Student: What chemical problem does this site pose for a binder?

Tutor: It mixes greasy and charged surfaces. The target is TcaR, the teicoplanin resistance operon transcriptional regulator from Ferroglobus. Its helices present hydrophobic side chains among lysines and glutamate, beside an acidic tail, so a binder has to cover the nonpolar parts without stranding the charges. Every structure and outcome here is an in silico prediction, a model's judgement of the interface rather than a measurement.

Student: The target sequence is: MFIIIQHPFKFLQTVNKFTMEKLKKLMKPSNIKILFLLESGEKRWSELEKSLNKKQVSESLKELIDLRLVRAEERTRGLKTYKVYSLTKKGKALVKELKTILKILEDE

The starting binder, a nanobody, is: QVQLVESGGGLVQAGGSLRLSCAASERDFDLYTMGWFRQAPGKEREFVAAIRSSGRRTDYADSVKGRFTISRDNNKNTISLQMNSLKPEDTAVYYCAALYPVFTTGNEHDYTHWGQGTQVTVSS

The two are predicted to dock like this:
């Protein structure tokens, strides 16, 4: 009996741990905000800083790029190069599902 | 791709009333918190009012509480701002804007879609 309890408990912890860590990162408020800010199109760092502080933008972009939900690309205007951030195809699909979740949760 | 179009601005005498409307061209209108901002000449754009998607929760700037009422019609994809007891300091260009519900209502930079604005002029 103890072995059976230990085995199912150990199995559940192993199967869910990787996915649960991704969900924890995704559900951070700053990560969610950046995903929705990018839904309307690519943005520069300075545009994201209008909504979030520098630390939040830095940490969230790193995490969202690691999750492959956001990508950084370089643009050139004249002689200047600058970075823009945008949703990947995976990021766009995730935002679509997040919209559905928010509709379910709207003003209860 | 939300397009927002304001209407109903104009010239009115102090103490008068105006009703602004904002039409949205988005099928997911019922997801958005909707807001009104205003900008007087030489001043920064300021928050006026916001209404959450269900219409049950509203926020107002202190300067307009009791005088202005925001409402929405999710069947027509419109929001309205009833402005009563108007004062010369209410003179501004009024903007309609859309906000995802994960944001608080008071920071203009969190609003992702904006109308072109409609002029309201209140004469003394």
């Amino acid at each position: 009996m103890f072995i059976i309890i230990q085995h199912p408990f150990k199995f559940l912890q192993t199967v869910n741990k990787f996915t649960m860590e991704k969900l924890k990162k995704l559900m951070k408020p700053s990560n969610i905000k950046i995903l929705f800010l990018l839904e309307s199109g690519e943005k520069r760092w300075s545009e994201l800083e209008k909504s979030l502080n520098k630390k939040q933008v830095s940490e969230s972009l790193k995490e969202l790029i690691d999750l492959r939900l956001v990508r950084a690309e370089e643009r050139t205007r004249g002689l200047k190069t600058y970075k823009v951030y945008s949703l990947t195809k995976k990021g766009k699909a995730l935002v679509k599902e997040l919209k559905t979740i928010l509709k379910i949760l709207e003003d209860e | 791709q939300v397009q927002l179009v304001e209407s109903g601005g104009g010239l009115v005498q102090a103490g008068g009333s105006l009703r602004l409307s904002c039409a949205a061209s988005e099928r997911d209108f019922d997801l958005y918190t909707m807001g009104w901002f205003r900008q007087a000449p030489g001043k920064e754009r300021e928050f006026v009012a916001a209404i959450r998607s269900s219409g049950r929760r509203t926020d107002y700037a202190d300067s307009v509480k009791g005088r202005f009422t925001i409402s929405r019609d999710n069947n027509k994809n419109t929001i309205s701002l009833q402005m009563n007891s108007l004062k010369p300091e209410d003179t501004a260009v009024y903007y309609c804007a859309a906000l995802y519900p994960v944001f608080t209502t008071g920071n203009e930079h969190d609003y992702t879609h904006w109308g072109q604005g409609t002029q309201v002029t209140v004469s003394s």

How do they meet?

Tutor: Numbering runs sequentially along each chain, with no antibody scheme. The binder's CDR3 lays Y100, P101, V102 and F103 across a patch formed by the target's I32, F36, L37 and L102, then reaches the target's K50 and S51. CDR1 meets the helix bearing target K99 and K103, and CDR2 meets the tail. Mutations are always in the binder, and each variant is compared with the running best, initially this design.

Student: What does L31D in CDR1 do?

Tutor: It gives a predicted loss. The leucine rests against the target's K99, L102 and K103, and with aspartate the model cannot place the binder reliably. An acid might seem suited to lysines, but their stems are hydrocarbon, and this spot probably calls for nonpolar contact.

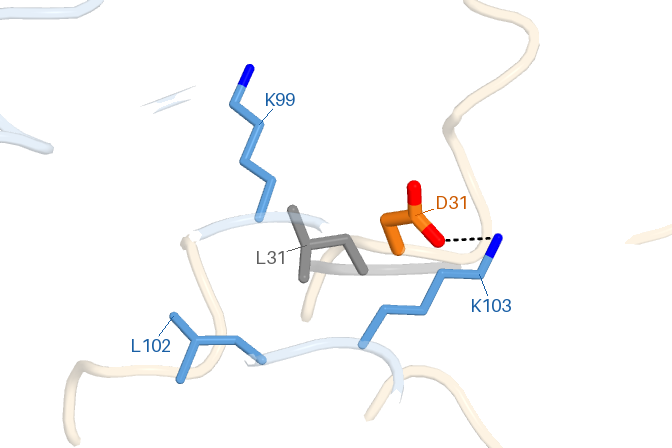
L31D is shown with target K99, L102 and K103, with the old side chain gray, the new one orange and target residues blue. Only one of the repeated predictions is pictured each time, with dashes for its possible hydrogen bonds; a bond that most other predictions lack is treated as absent in the text.

Student: And D28W with F103W?

Tutor: That variant scores below the running best. Binder D28 only grazes target K99 and K103, while binder F103 lies against target K33 and L37. No dependable pose emerges with the tryptophans. Their bulk may be hard to fit, but I cannot separate their effects.

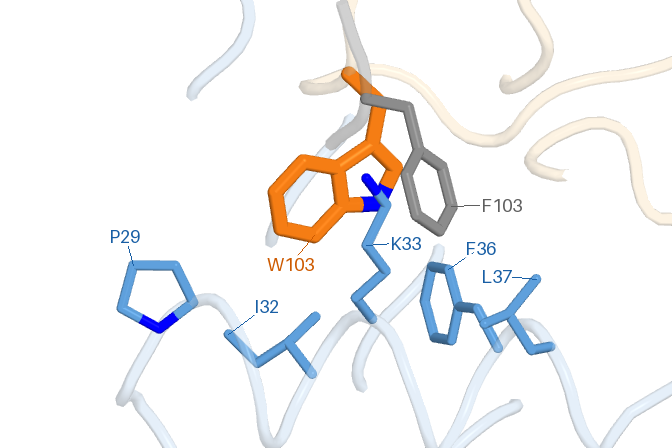
F103W is shown with target I32, K33, F36 and L37.

Student: What about L31M, S53F, Y100Q and D110P together?

Tutor: The predicted effect is strongly negative. Besides changing the leucine, this removes the side chains that hydrogen-bond from binder S53 to target E106 and from binder D110 to target S51. It also takes away binder Y100, which packs against target F36 and K99 and hydrogen-bonds to E39. The binding mode becomes uncertain, and no single mutation can be blamed.

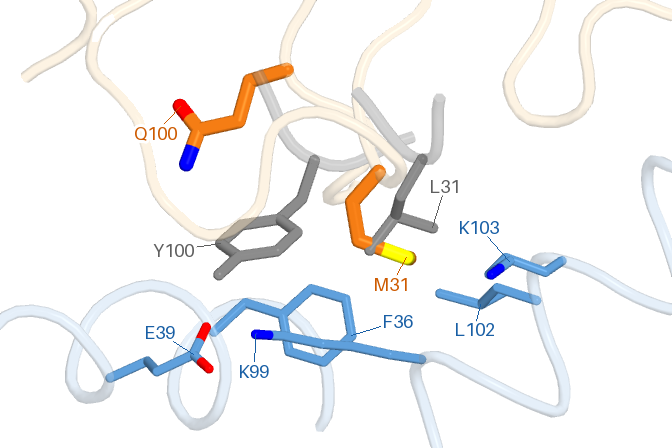
L31M and Y100Q are shown with target F36, E39, K99, L102 and K103.

Student: Suppose we take D30Y, Y100V, F103W and D110I?

Tutor: That is a large predicted loss. Tyrosine cannot replace the salt bridge from binder D30 to target K103, and valine and isoleucine cannot make the hydrogen bonds to target E39 and S51. The model finds no convincing arrangement. Perhaps extra greasy surface fails to pay for the abandoned polar partners.

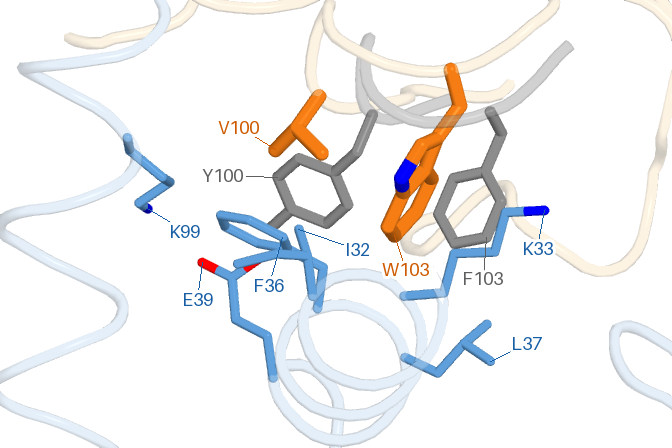
Y100V and F103W are shown with target K33, F36, L37, E39 and K99.

Student: How do D28N and D110N fare?

Tutor: They score far below the running best, with no trustworthy pose. Asparagine keeps roughly aspartate's shape and can still hydrogen-bond, so the old contacts hardly explain such a drop. Binder D28 lies near target K99 and K103, and binder D110 bonds to target S51, next to K50. Losing negative charge near those lysines is a possible cause.

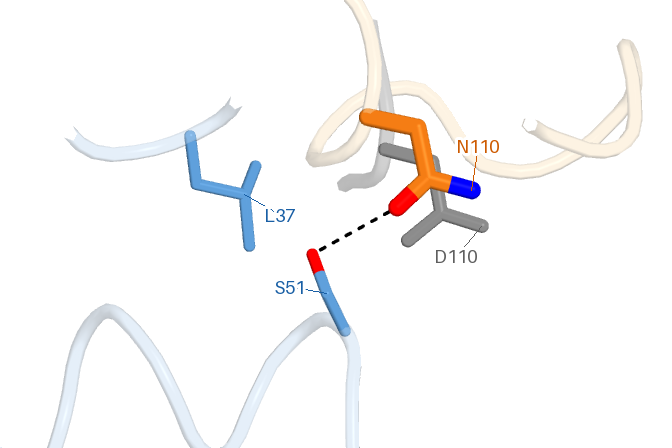
D110N is shown with target L37 and S51.

Student: What happens with R52L in CDR2?

Tutor: The prediction is essentially unchanged, so the running best stays. The arginine only brushes target D107, and leucine makes no lasting contact, although binder F103 picks up target F36. In this setting, position 52 seems to contribute little.

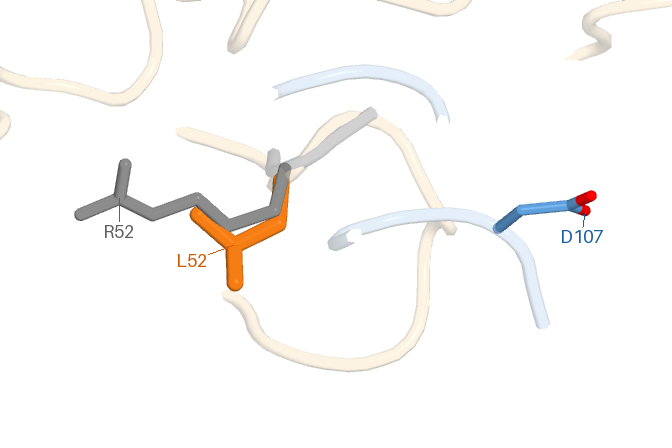
R52L is shown with target D107.

Student: And the combination L31F, T33V, S53W and Y100F?

Tutor: The predicted effect is negative, and the binder's placement is unresolved. Binder T33 has no steady contact to lose. Phenylalanine at 100 lacks the hydroxyl for target E39, while rings at 31 and 53 replace smaller side chains against the lysine-bearing helix and target E106. Either lost hydrogen bonds or crowding could be responsible.

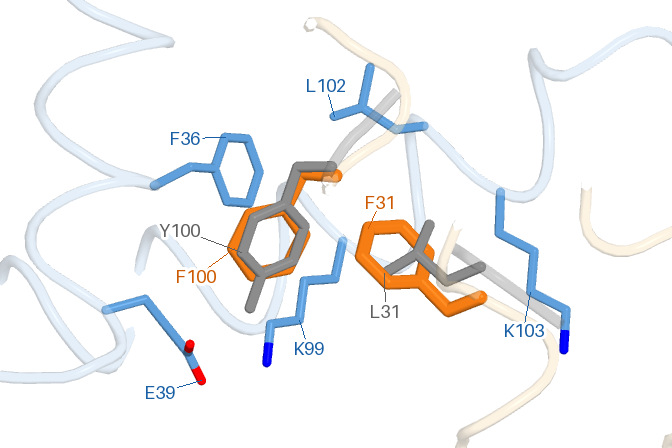
Y100F and L31F are shown with target F36, E39, K99, L102 and K103.

Student: What of V102W with H109Q?

Tutor: The pair brings a predicted loss and no settled pose. Binder V102 nestles among target I32, F36 and L102, where tryptophan may be too large. Binder H109 leans on target K50, with a backbone hydrogen bond to S51, and glutamine removes its ring. Either change could matter.

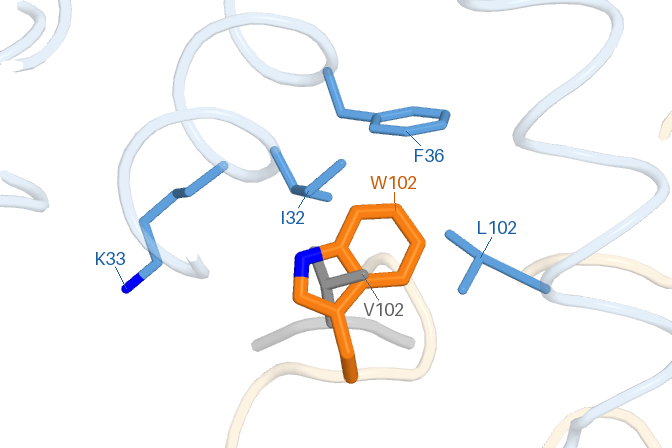
V102W is shown with target I32, K33, F36 and L102.

Student: How about L31W, P101M, V102D and F103E?

Tutor: That variant scores far below the running best and cannot be positioned with confidence. Binder L31 and P101 both touch target L102, and replacing proline also loosens the loop. The acids take over positions facing target I32, F36 and L37. Burying charges there should be costly, though this combination cannot isolate that cost.

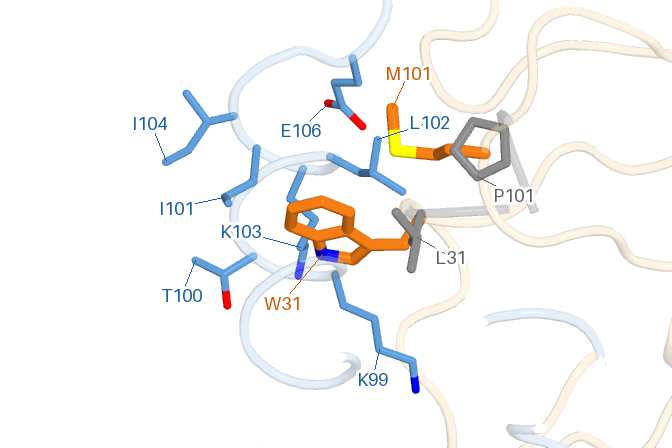
L31W and P101M, with the variant laid onto the earlier design's pose, are shown with target K99, L102, K103 and E106.

Student: What does H113R in CDR3 do?

Tutor: It gives a predicted gain and becomes the running best. Histidine only skims target S40, whereas arginine forms a salt bridge with target E39. Its longer reach and dependable positive charge probably let it pair with that acid at the edge of the hydrophobic patch.

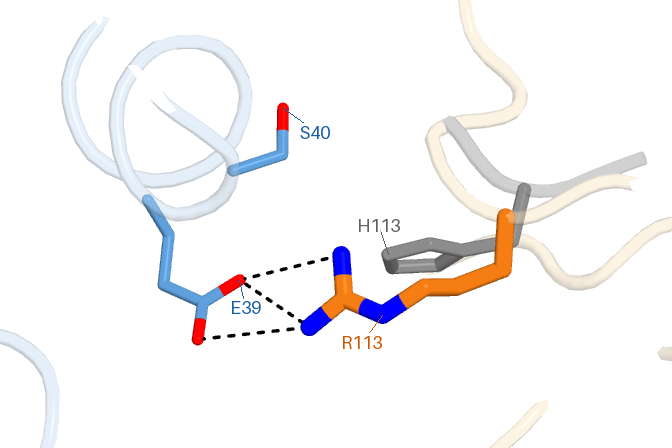
H113R is shown with target E39 and S40.

Student: With R113 in place, what about Y100L?

Tutor: The predicted effect is negative. In the running best, the tyrosine packs against target F36 and K99 and hydrogen-bonds to both E39 and K99. Leucine keeps only F36. Binder V102 also loses target L102, although binder F103 gains F36 and binder D28 switches its salt bridge from target K103 to K99. Tyrosine apparently suits this spot by serving greasy and charged neighbours at once.

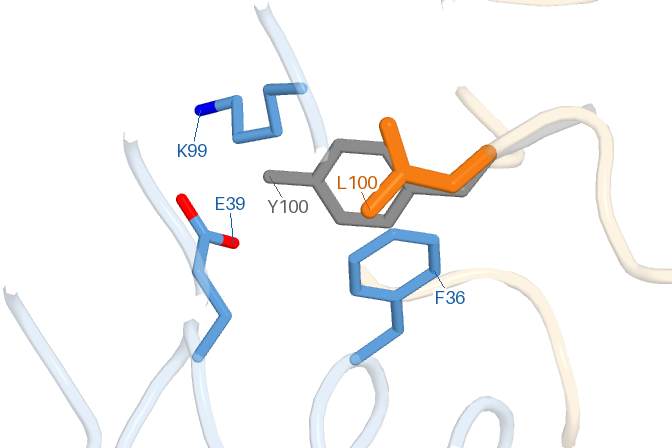
Y100L is shown with target F36, E39 and K99.

Student: And D30E, R56H, F103L and N107I?

Tutor: Together they produce a large predicted loss, leaving the pose in doubt. Binder D30 is by now only marginally in contact. However, binder R56 rests on target E108, binder F103 on target K33 and L37, and binder N107 hydrogen-bonds to the backbone of target K50, which isoleucine's side chain cannot do. Disturbing several regions together may be too much.

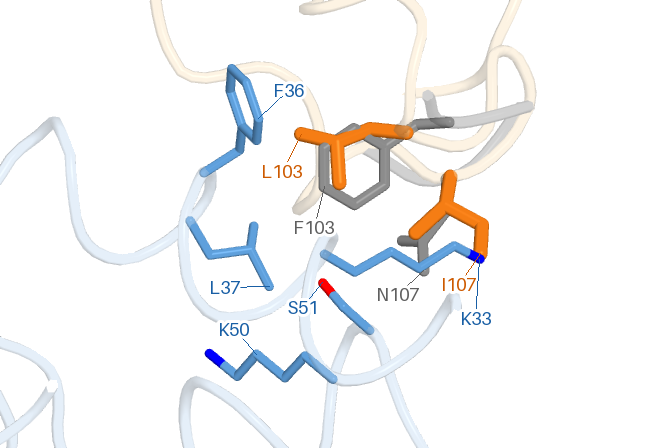
F103L and N107I are shown with target K33, F36, L37, K50 and S51.

Student: Where does D28I with L31F land?

Tutor: It scores below the running best. Binder D28 has a salt bridge to target K103, and isoleucine makes no steady contact. Phenylalanine at 31 keeps target K99 and L102 but loses K103. Elsewhere, binder Y100 loses its hydrogen bond to target K99, and binder P101 and T112 leave target L102 and L37, respectively. Both mutations release the same lysine, which may explain the result.

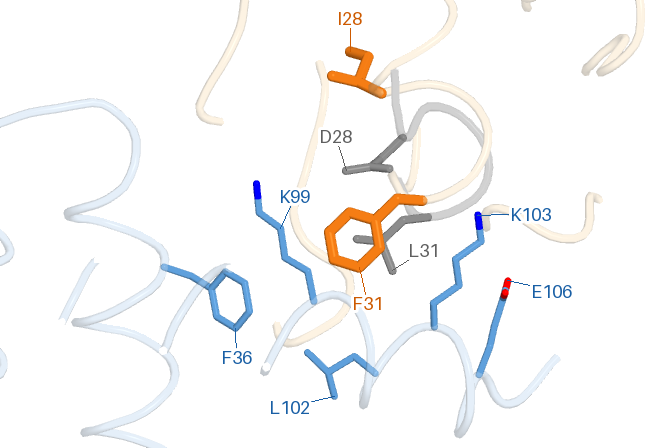
L31F and D28I are shown with target F36, K99, L102, K103 and E106.

Student: What does F103L do alone?

Tutor: It brings a predicted loss. Leucine still touches target K33 and L37. Binder T112 loses target L37, but binder D28 gains a salt bridge to target K99 and binder Y100 packs against target E39. These contacts do not clearly explain the outcome, though phenylalanine may simply fit the surface better.

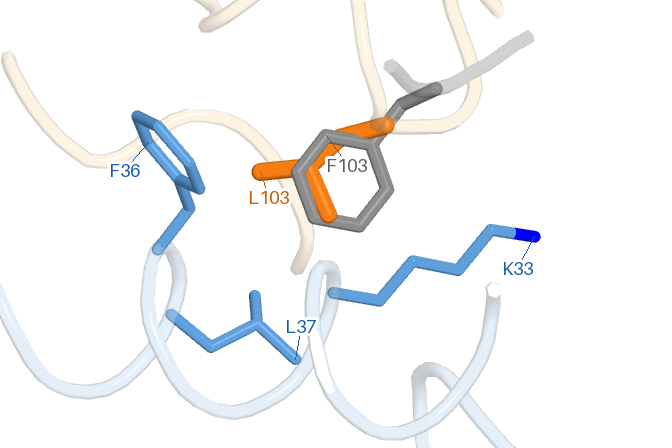
F103L is shown with target K33, F36 and L37.

Student: How do S54K and H109F fare?

Tutor: The predicted effect is positive, and both enter the running best. Binder S54 hardly reaches the tail, but K54 packs against target E108 and makes a backbone hydrogen bond to it, as binder G55 and R56 now do too. Binder F109 keeps the packing on target K50 while losing the backbone bond to S51. Closer engagement of the tail is a plausible cause, but neither mutation is tested alone.

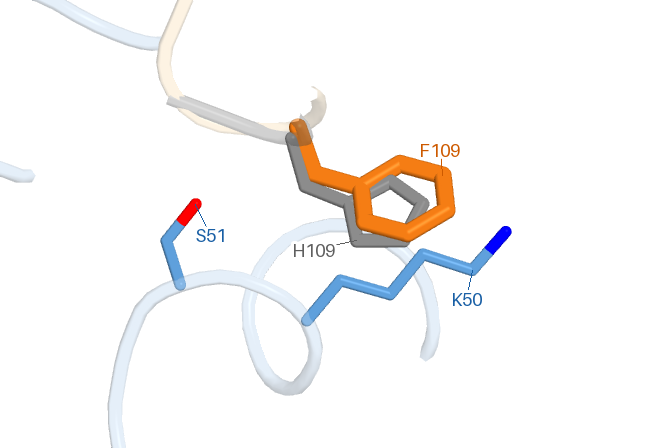
H109F is shown with target K50 and S51.

Student: And T33I, S53R, R57I and T112S?

Tutor: This variant scores above the running best, so all are kept. Binder S53 hydrogen-bonds to target E106 and E108, whereas R53 lies along target K103 and E106 and bonds to the E106 backbone. Binder I57 packs against target E108, which the arginine only grazed. Binder I33 makes no steady contact, and S112 just brushes target S40. Meanwhile, binder R52 gains a salt bridge to target E106, and binder Y100 packs against target E39. CDR2 seems to fit the tail better, though the credit belongs to the set.

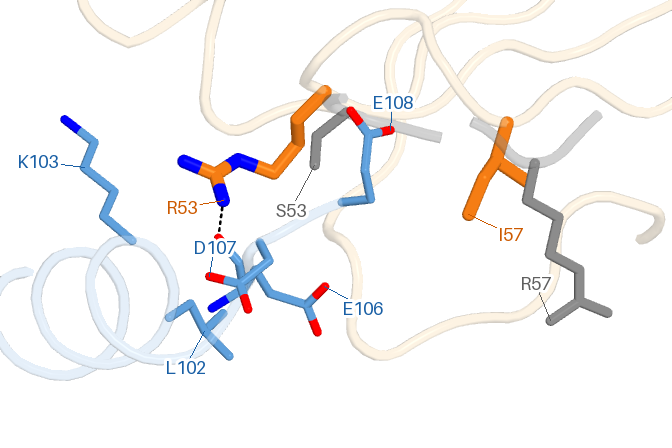
S53R and R57I are shown with target K103, E106, D107 and E108.

Student: Which design is best overall?

Tutor: That last one, which carries T33I, S53R, S54K, R57I, H109F, T112S and H113R. It scores far above the start, with a confidently predicted interface.

Its sequence is: QVQLVESGGGLVQAGGSLRLSCAASERDFDLYIMGWFRQAPGKEREFVAAIRRKGRITDYADSVKGRFTISRDNNKNTISLQMNSLKPEDTAVYYCAALYPVFTTGNEFDYSRWGQGTQVTVSS

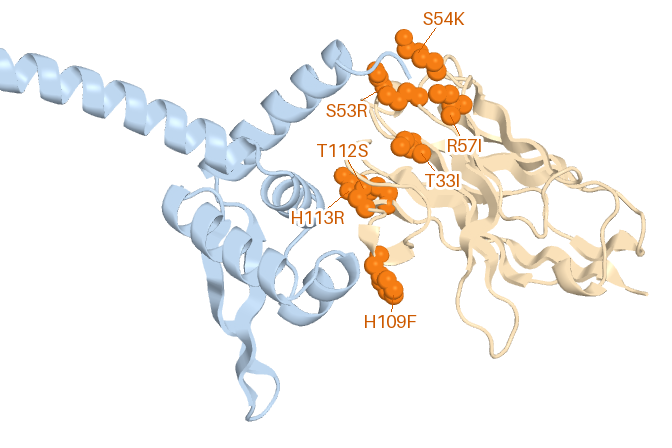
The final complex is shown with the target pale blue, the binder pale orange and side chains that differ from the start as orange spheres.

Student: So what does this target want from a binder?

Tutor: The predictions favor a snug nonpolar centre with polar partners around it. On the binder, keep leucine at 31 against the target's lysine stems and L102, tyrosine at 100 to combine packing with hydrogen bonds, and phenylalanine at 103 against target K33, F36 and L37. Binder P101 and V102 complete that centre, though neither is tested alone.

At the rim, they favor arginine at binder 113 for target E39. Evidence from combined mutations also supports aspartates at binder 28 and 110 for target K103 and S51, with binder N107 and F109 meeting target K50. The acidic tail is matched by binder R52, R53, K54, R56 and I57, largely through packing and backbone hydrogen bonds.

The predictions argue against an acid at binder 31 or leucine at 100 or 103 and, less directly, against putting tryptophans or charges into the centre or neutralizing the aspartates near the target's lysines.